# Mutating a minibinder against HrpB

The target is the ATP-dependent helicase HrpB from Methylobacterium.

Target sequence: MRDASAQELLLLSALQQCRIELAAARGDEAERAATRRDLEAARHREEALQLELVRERERTEAVRLVLQALLMSLWRFGLRRRLFRSRIARLGRETPDEGPQSARHPVLLAEARRVLGVMVRPDPEA

Starting binder: HSEEDRKVVIKASFLKLAEALFQFVAQGNFGFGGVSLEEADEEGNYYLILEDVDNPEEAEKILKEILEEL

A model of the two together, with the target as the first chain:
Amino acid sequence: MRDASAQELLLLSALQQCRIELAAARGDEAERAATRRDLEAARHREEALQLELVRERERTEAVRLVLQALLMSLWRFGLRRRLFRSRIARLGRETPDEGPQSARHPVLLAEARRVLGVMVRPDPEA
Amino acid sequence: HSEEDRKVVIKASFLKLAEALFQFVAQGNFGFGGVSLEEADEEGNYYLILEDVDNPEEAEKILKEILEEL
Repeated sequence: MRDASAQELLLLSALQQCRIELAAARGDEAERAATRRDLEAARHREEALQLELVRERERTEAVRLVLQALLMSLWRFGLRRRLFRSRIARLGRETPDEGPQSARHPVLLAEARRVLGVMVRPDPEA
Repeated sequence: HSEEDRKVVIKASFLKLAEALFQFVAQGNFGFGGVSLEEADEEGNYYLILEDVDNPEEAEKILKEILEEL
């Protein structure tokens, strides 16, 4: 009586080894897919941060432009309000409505209102 | 000379100086004949320079108080 031949036992062992190797390969594939997703997510975060950096630069530039408009509109007895508003309006027209440069618009408006509101408006805005 | 006695010079970062000047002017402080910004160092600091100032000590005090709150 022979339950299994030596060759049958070798074949069963080889099949078991193939099953182990297939399971490991499936695990490795899952790890590579997860890594690829992590890399893609990191690239998207980097792109978002780069856009935010450009937007922050544009906001700082808007402050500089308001400052320049203020310096050109000041005199010893006050602010030439119509000249200042005209300069801010021109800056608004020159600023794109879309894209990262559009980040200037809310800053131009807010800083110009700060300069004008206390001097000419009775209504407190701060 | 008396004209150097009527000058105010304050050093800070660009954004702080801009905001301080905005608030200074918004408070109704116009008693100066000139204003400029000059680069102070390579670390991004500037000098805010007010010239021909009616009351330099008061102007400097107000500007420094504004800067301390920024």

All structures and binding outcomes here are computed predictions, not measurements.

## G31W

Binder loop residue G31 only grazes target R76. Against the baseline, here the starting design, G31W is predicted to bind far more weakly. The mutant cannot be placed reliably on the target. The loop may need glycine's small size or backbone freedom.

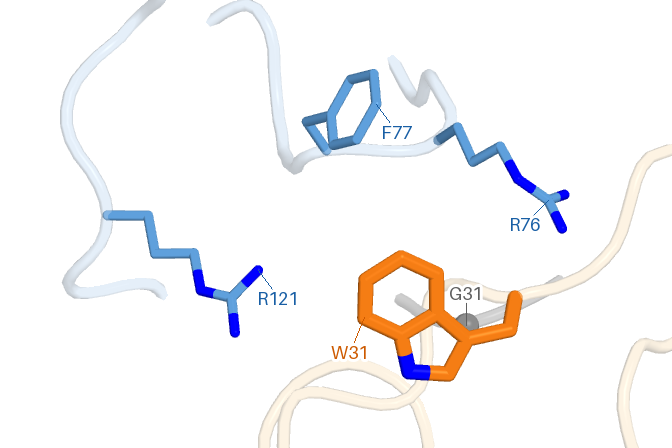
G31W, with the old residue in gray, the new side chain in orange and target R76, F77 and R121 in blue. Only one of the repeated predictions is pictured each time, with dashes for its possible hydrogen bonds; a bond that most other predictions lack is treated as absent in the text.

## L21F

L21, in the binder's first helix, rests against target L70. With L21F in place, modelled engagement is far worse than the baseline's. No dependable binding arrangement emerges. Both side chains are hydrophobic, so leucine's shape probably matters.

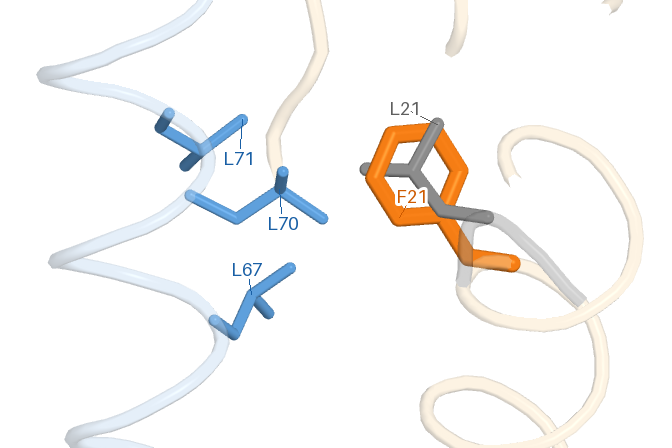
L21F beside target L67, L70 and L71.

## F30M

Binder loop residue F30 lies against target L74, F77 and G78. The computed verdict on F30M is strongly destabilizing for binding. The complex becomes uncertain, perhaps because a flexible chain cannot reproduce the fit of a phenyl ring.

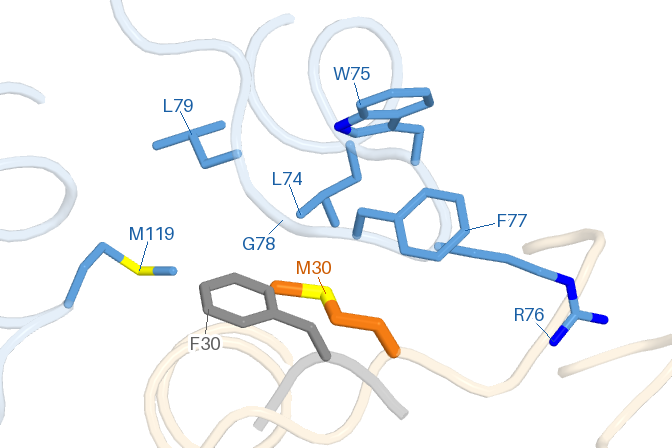
F30M with target residues L74 through L79 and M119.

## E19Q/L37V/Y47N

Binder E19, in the first helix, forms a salt bridge with target R114 but sits near the like charge of target E111. On the binder's strands, L37 touches target L67, while Y47 has no steady target contact. Predicted binding for E19Q/L37V/Y47N is far stronger than the baseline's, and all three mutations carry forward as the new baseline.

Binder Q19 gives up the salt bridge and hydrogen bonds to target E111. Binder V37 still touches target L67, and N47 makes no lasting contact. Replacing repulsion with a hydrogen bond is a plausible reason for the gain, but no mutant isolates any of the three changes.

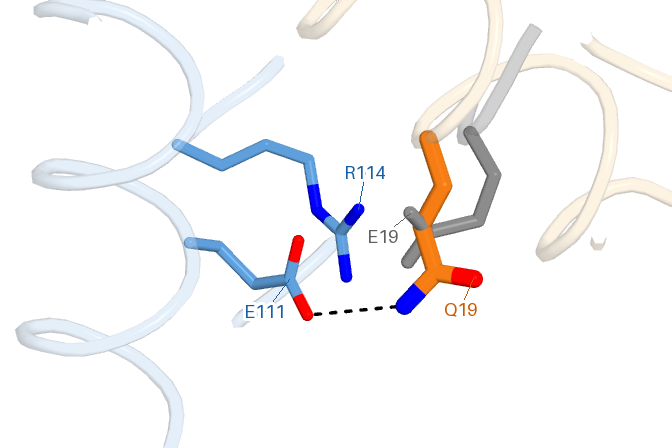
E19Q with target E111 and R114.

## Q19W/A26E/F30V

In this baseline, binder Q19 hydrogen bonds to target E111, A26 brushes target R114, V115 and G117, and F30 meets target L74, F77, G78 and L79. With Q19W/A26E/F30V, the target is expected to be engaged far less well. The mutant has no trustworthy placement. A lost amide, an added charge and a smaller loop side chain could each contribute.

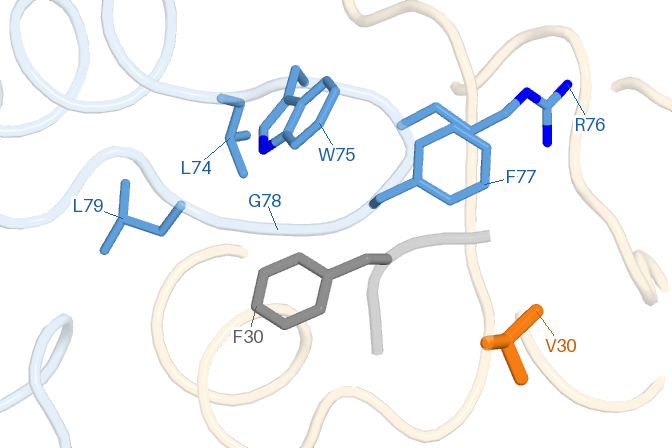
F30V laid onto the earlier design's pose, with target L74 through L79.

## L15K

Binder L15, in the first helix, sits against target V63. L15K is computed to be strongly destabilizing for binding relative to the baseline. The lysine only skims target V63, suggesting that a charged, flexible side chain covers this nonpolar spot poorly.

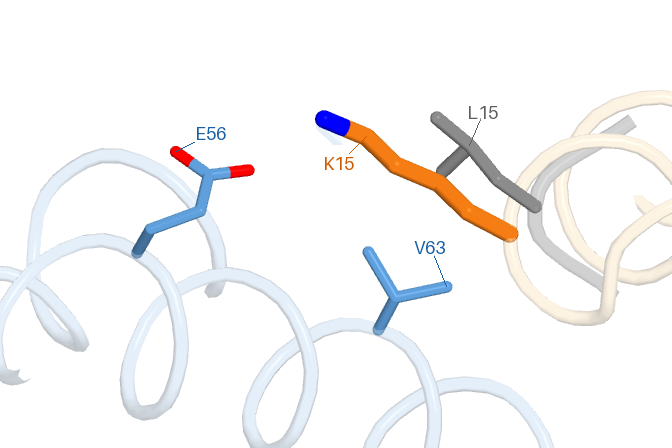
L15K with target E56 and V63.

## F14L/L21F/D52A

Binder helix residue F14 contacts target R64 and L67, and L21 contacts target L70. Binder loop residue D52 holds target R76 through a backbone hydrogen bond and a salt bridge. Versus the baseline, F14L/L21F/D52A is far weaker in predicted binding.

Its contacts cannot be assigned with confidence. L21F already fares badly alone in the starting design and may suffice to explain this, leaving the costs of F14L and D52A unknown.

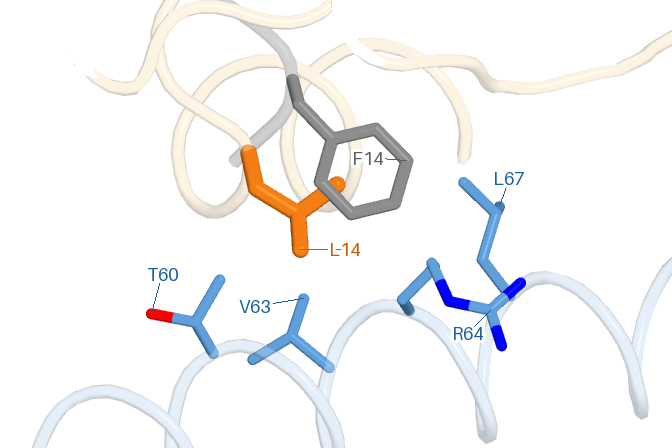
F14L with target T60, V63, R64 and L67.

## A26V

Binder A26, in the first helix, lightly touches target R114, V115 and G117. With A26V in place, predicted engagement falls far below the baseline's. No convincing complex results. There may be too little room for valine, whose branching also suits a helix less well.

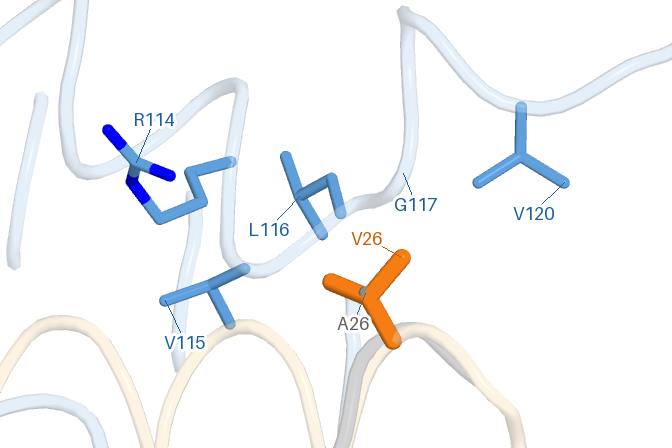
A26V laid onto the earlier design's pose, near target R114, V115 and G117.

## Q19W

Binder Q19 offers a hydrogen bond to target E111. The modelled effect of Q19W alone is a large destabilization of binding. The binder's position becomes unclear; a bulky indole probably cannot stand in for the slender amide beside these charged target residues.

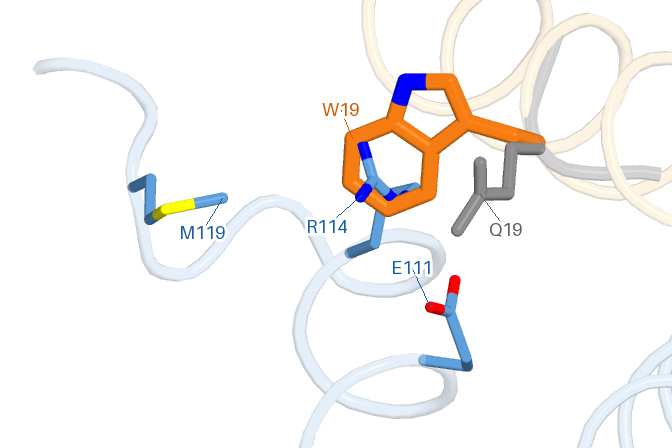
Q19W laid onto the earlier design's pose, with target E111, R114 and M119.

## A26E

Binder A26 makes only glancing contact with target R114, V115 and G117. Compared with the baseline, A26E alone is predicted to bind far more weakly. The structure is too uncertain to show any salt bridge to target R114. Together with A26V, this suggests a size limit, whether the side chain is charged or nonpolar.

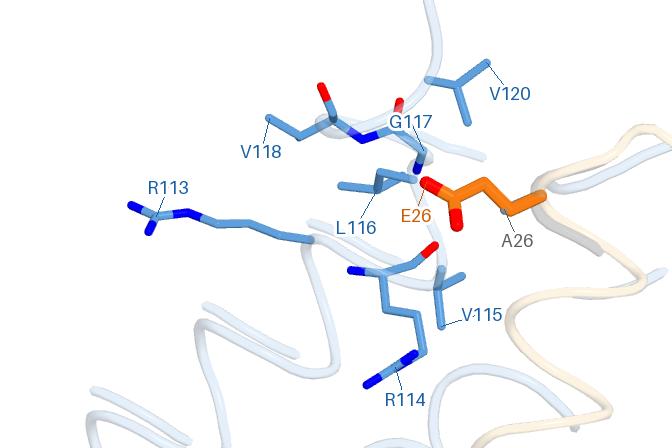
A26E laid onto the earlier design's pose, near target R113, R114, V115 and G117.

## F32N

Binder loop residue F32 leans on target L74. With F32N, the target is engaged far worse in the model than by the baseline.

The asparagine lies against target R76 instead. Binder F14 gains contact with target V63, binder V25 gains target L79, and binder R6 leaves the like charge of target R76. However, binder F30 loses target F77 and G78. The ring at binder position 32 may help hold the loop so that F30 seats properly.

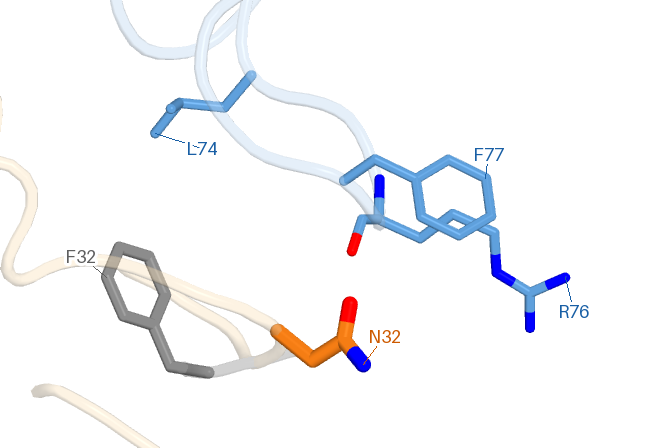
F32N with target L74, R76 and F77.

## Q19K/A26K/F30S

Binder Q19 bonds to target E111, A26 borders target R114, V115 and G117, and F30 nestles against target L74, F77, G78 and L79. The predicted verdict on Q19K/A26K/F30S is strongly destabilizing for binding. No reliable binding mode appears. The lysines might repel target R114, and serine removes most of a hydrophobic side chain, but these effects cannot be separated.

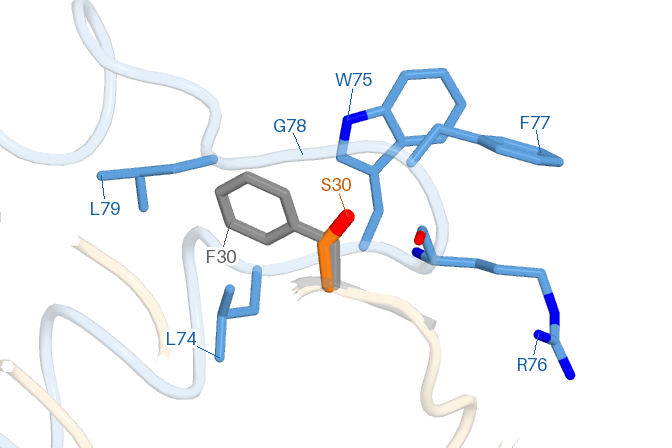
F30S laid onto the earlier design's pose, with target L74 through L79.

## G31D

Binder G31 is just within reach of target R76. G31D has far weaker predicted binding than the baseline. The complex is poorly defined, despite the opposite charge nearby. Since tryptophan and aspartate both fare badly, the loop plausibly depends on glycine itself.

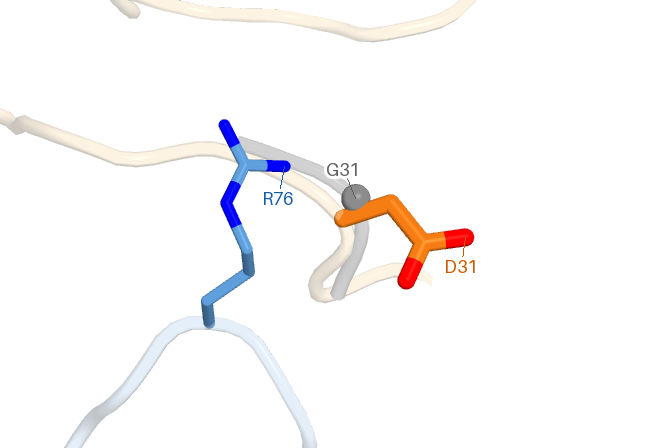
G31D laid onto the earlier design's pose, with target R76.

## L21A/F30Y/V37F

Binder L21 touches target L70, F30 touches target L74, F77, G78 and L79, and V37 touches target L67. With L21A/F30Y/V37F in place, expected engagement is far worse than the baseline's. The mutant finds no clear seat on the target. Shrinking one hydrophobic side chain, adding a hydroxyl to another and enlarging a third could each disturb the fit.

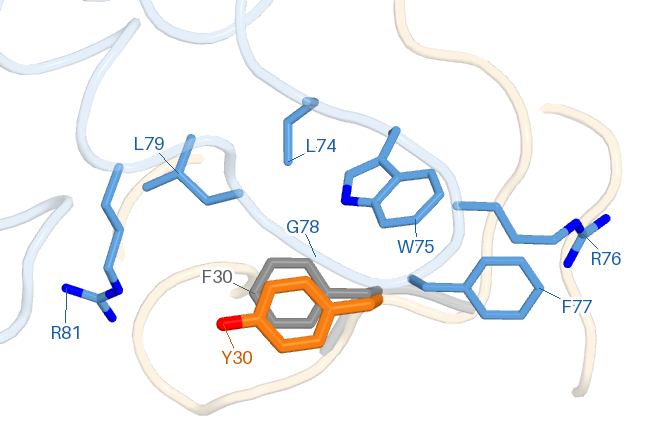
F30Y laid onto the earlier design's pose, with target L74 through L79 and R81.

## L17V

Binder L17 lies in the first helix without consistent target contact. L17V is computed to be stabilizing for binding, and it joins the baseline. The valine makes no steady target contact either, so direct contacts do not explain the gain. It might adjust how the helix sits within the binder.

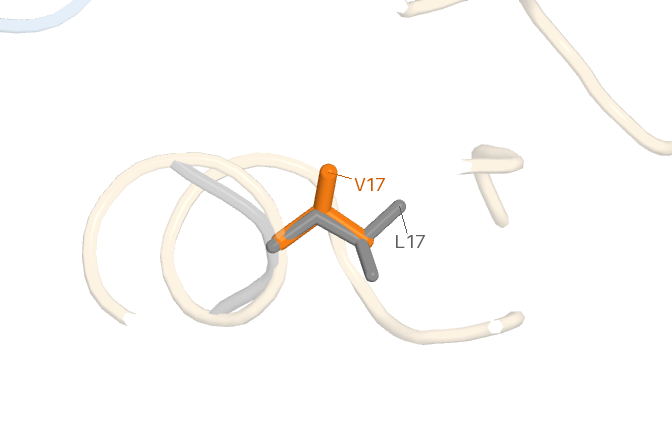
L17V, with no target residue close enough to be drawn.

## F32Q

In this baseline, binder F32 only brushes target L74 and R76. F32Q is predicted to bind far more weakly than the baseline. The glutamine keeps a faint contact with target R76, while binder V25 loses target L74 and binder F30 loses target F77 and L79. As with F32N, the losses spread to neighbors, suggesting that the phenylalanine supports the loop.

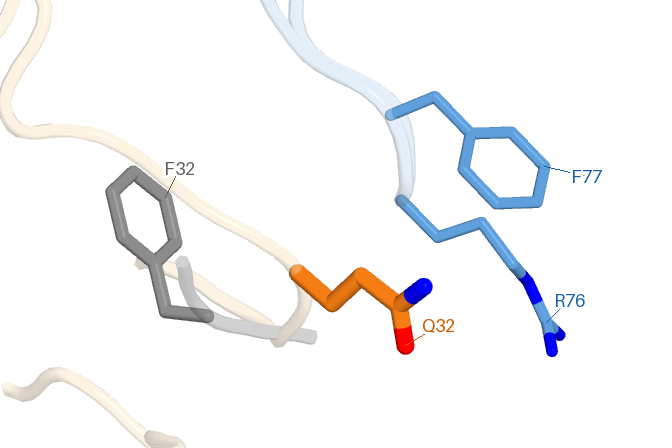
F32Q, with the old binder laid onto the new pose beside target R76 and F77.

## Final design: L17V/E19Q/L37V/Y47N

The best design carries L17V/E19Q/L37V/Y47N. It is predicted to bind far better than the start, with a confidently modelled interface.

Final binder: HSEEDRKVVIKASFLKVAQALFQFVAQGNFGFGGVSVEEADEEGNYNLILEDVDNPEEAEKILKEILEEL

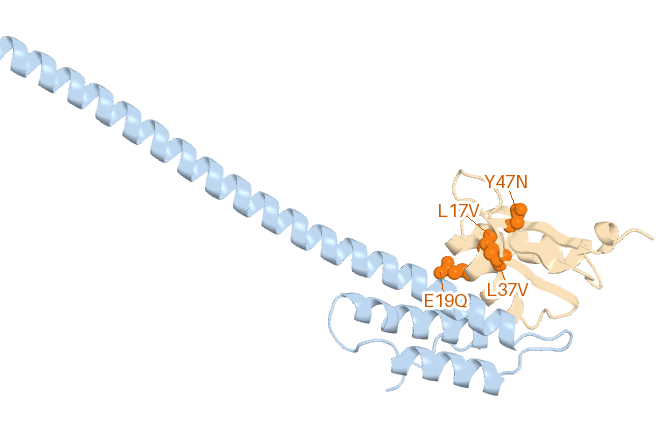
The final complex, with the target pale blue, the binder pale orange and side chains that differ from the start as orange spheres.

## What HrpB wants from a binder

The predictions favor a closely fitted hydrophobic face on the binder's first helix. Binder F14, L15, L21 and V25 together cover target V63, L67, L70 and L74, while binder F22 spans target V63, V66, L67, L70, E111, R114 and V115. Binder strand residues V35 and V37 meet target L71 and L67, respectively. The roles of binder F22, V25 and V35 rest on modelled contacts alone.

In the binder's loop, the predictions favor F30 against target L74, F77, G78 and L79, followed by G31 and F32. At the polar edges, they favor neutral glutamine at binder position 19 facing target E111. Binder D52 supplies a backbone hydrogen bond to target R76 and binder D54 a salt bridge, though neither is tested alone. Valine is preferred to leucine at binder position 17, for unclear reasons.

On the binder, the predictions argue against enlarging A26, replacing G31 or F30, putting a polar amide at position 32, or placing lysine at 15, tryptophan at 19 or phenylalanine at 21. A nearby target arginine is not enough to justify an acidic side chain where the binder appears to need a small one.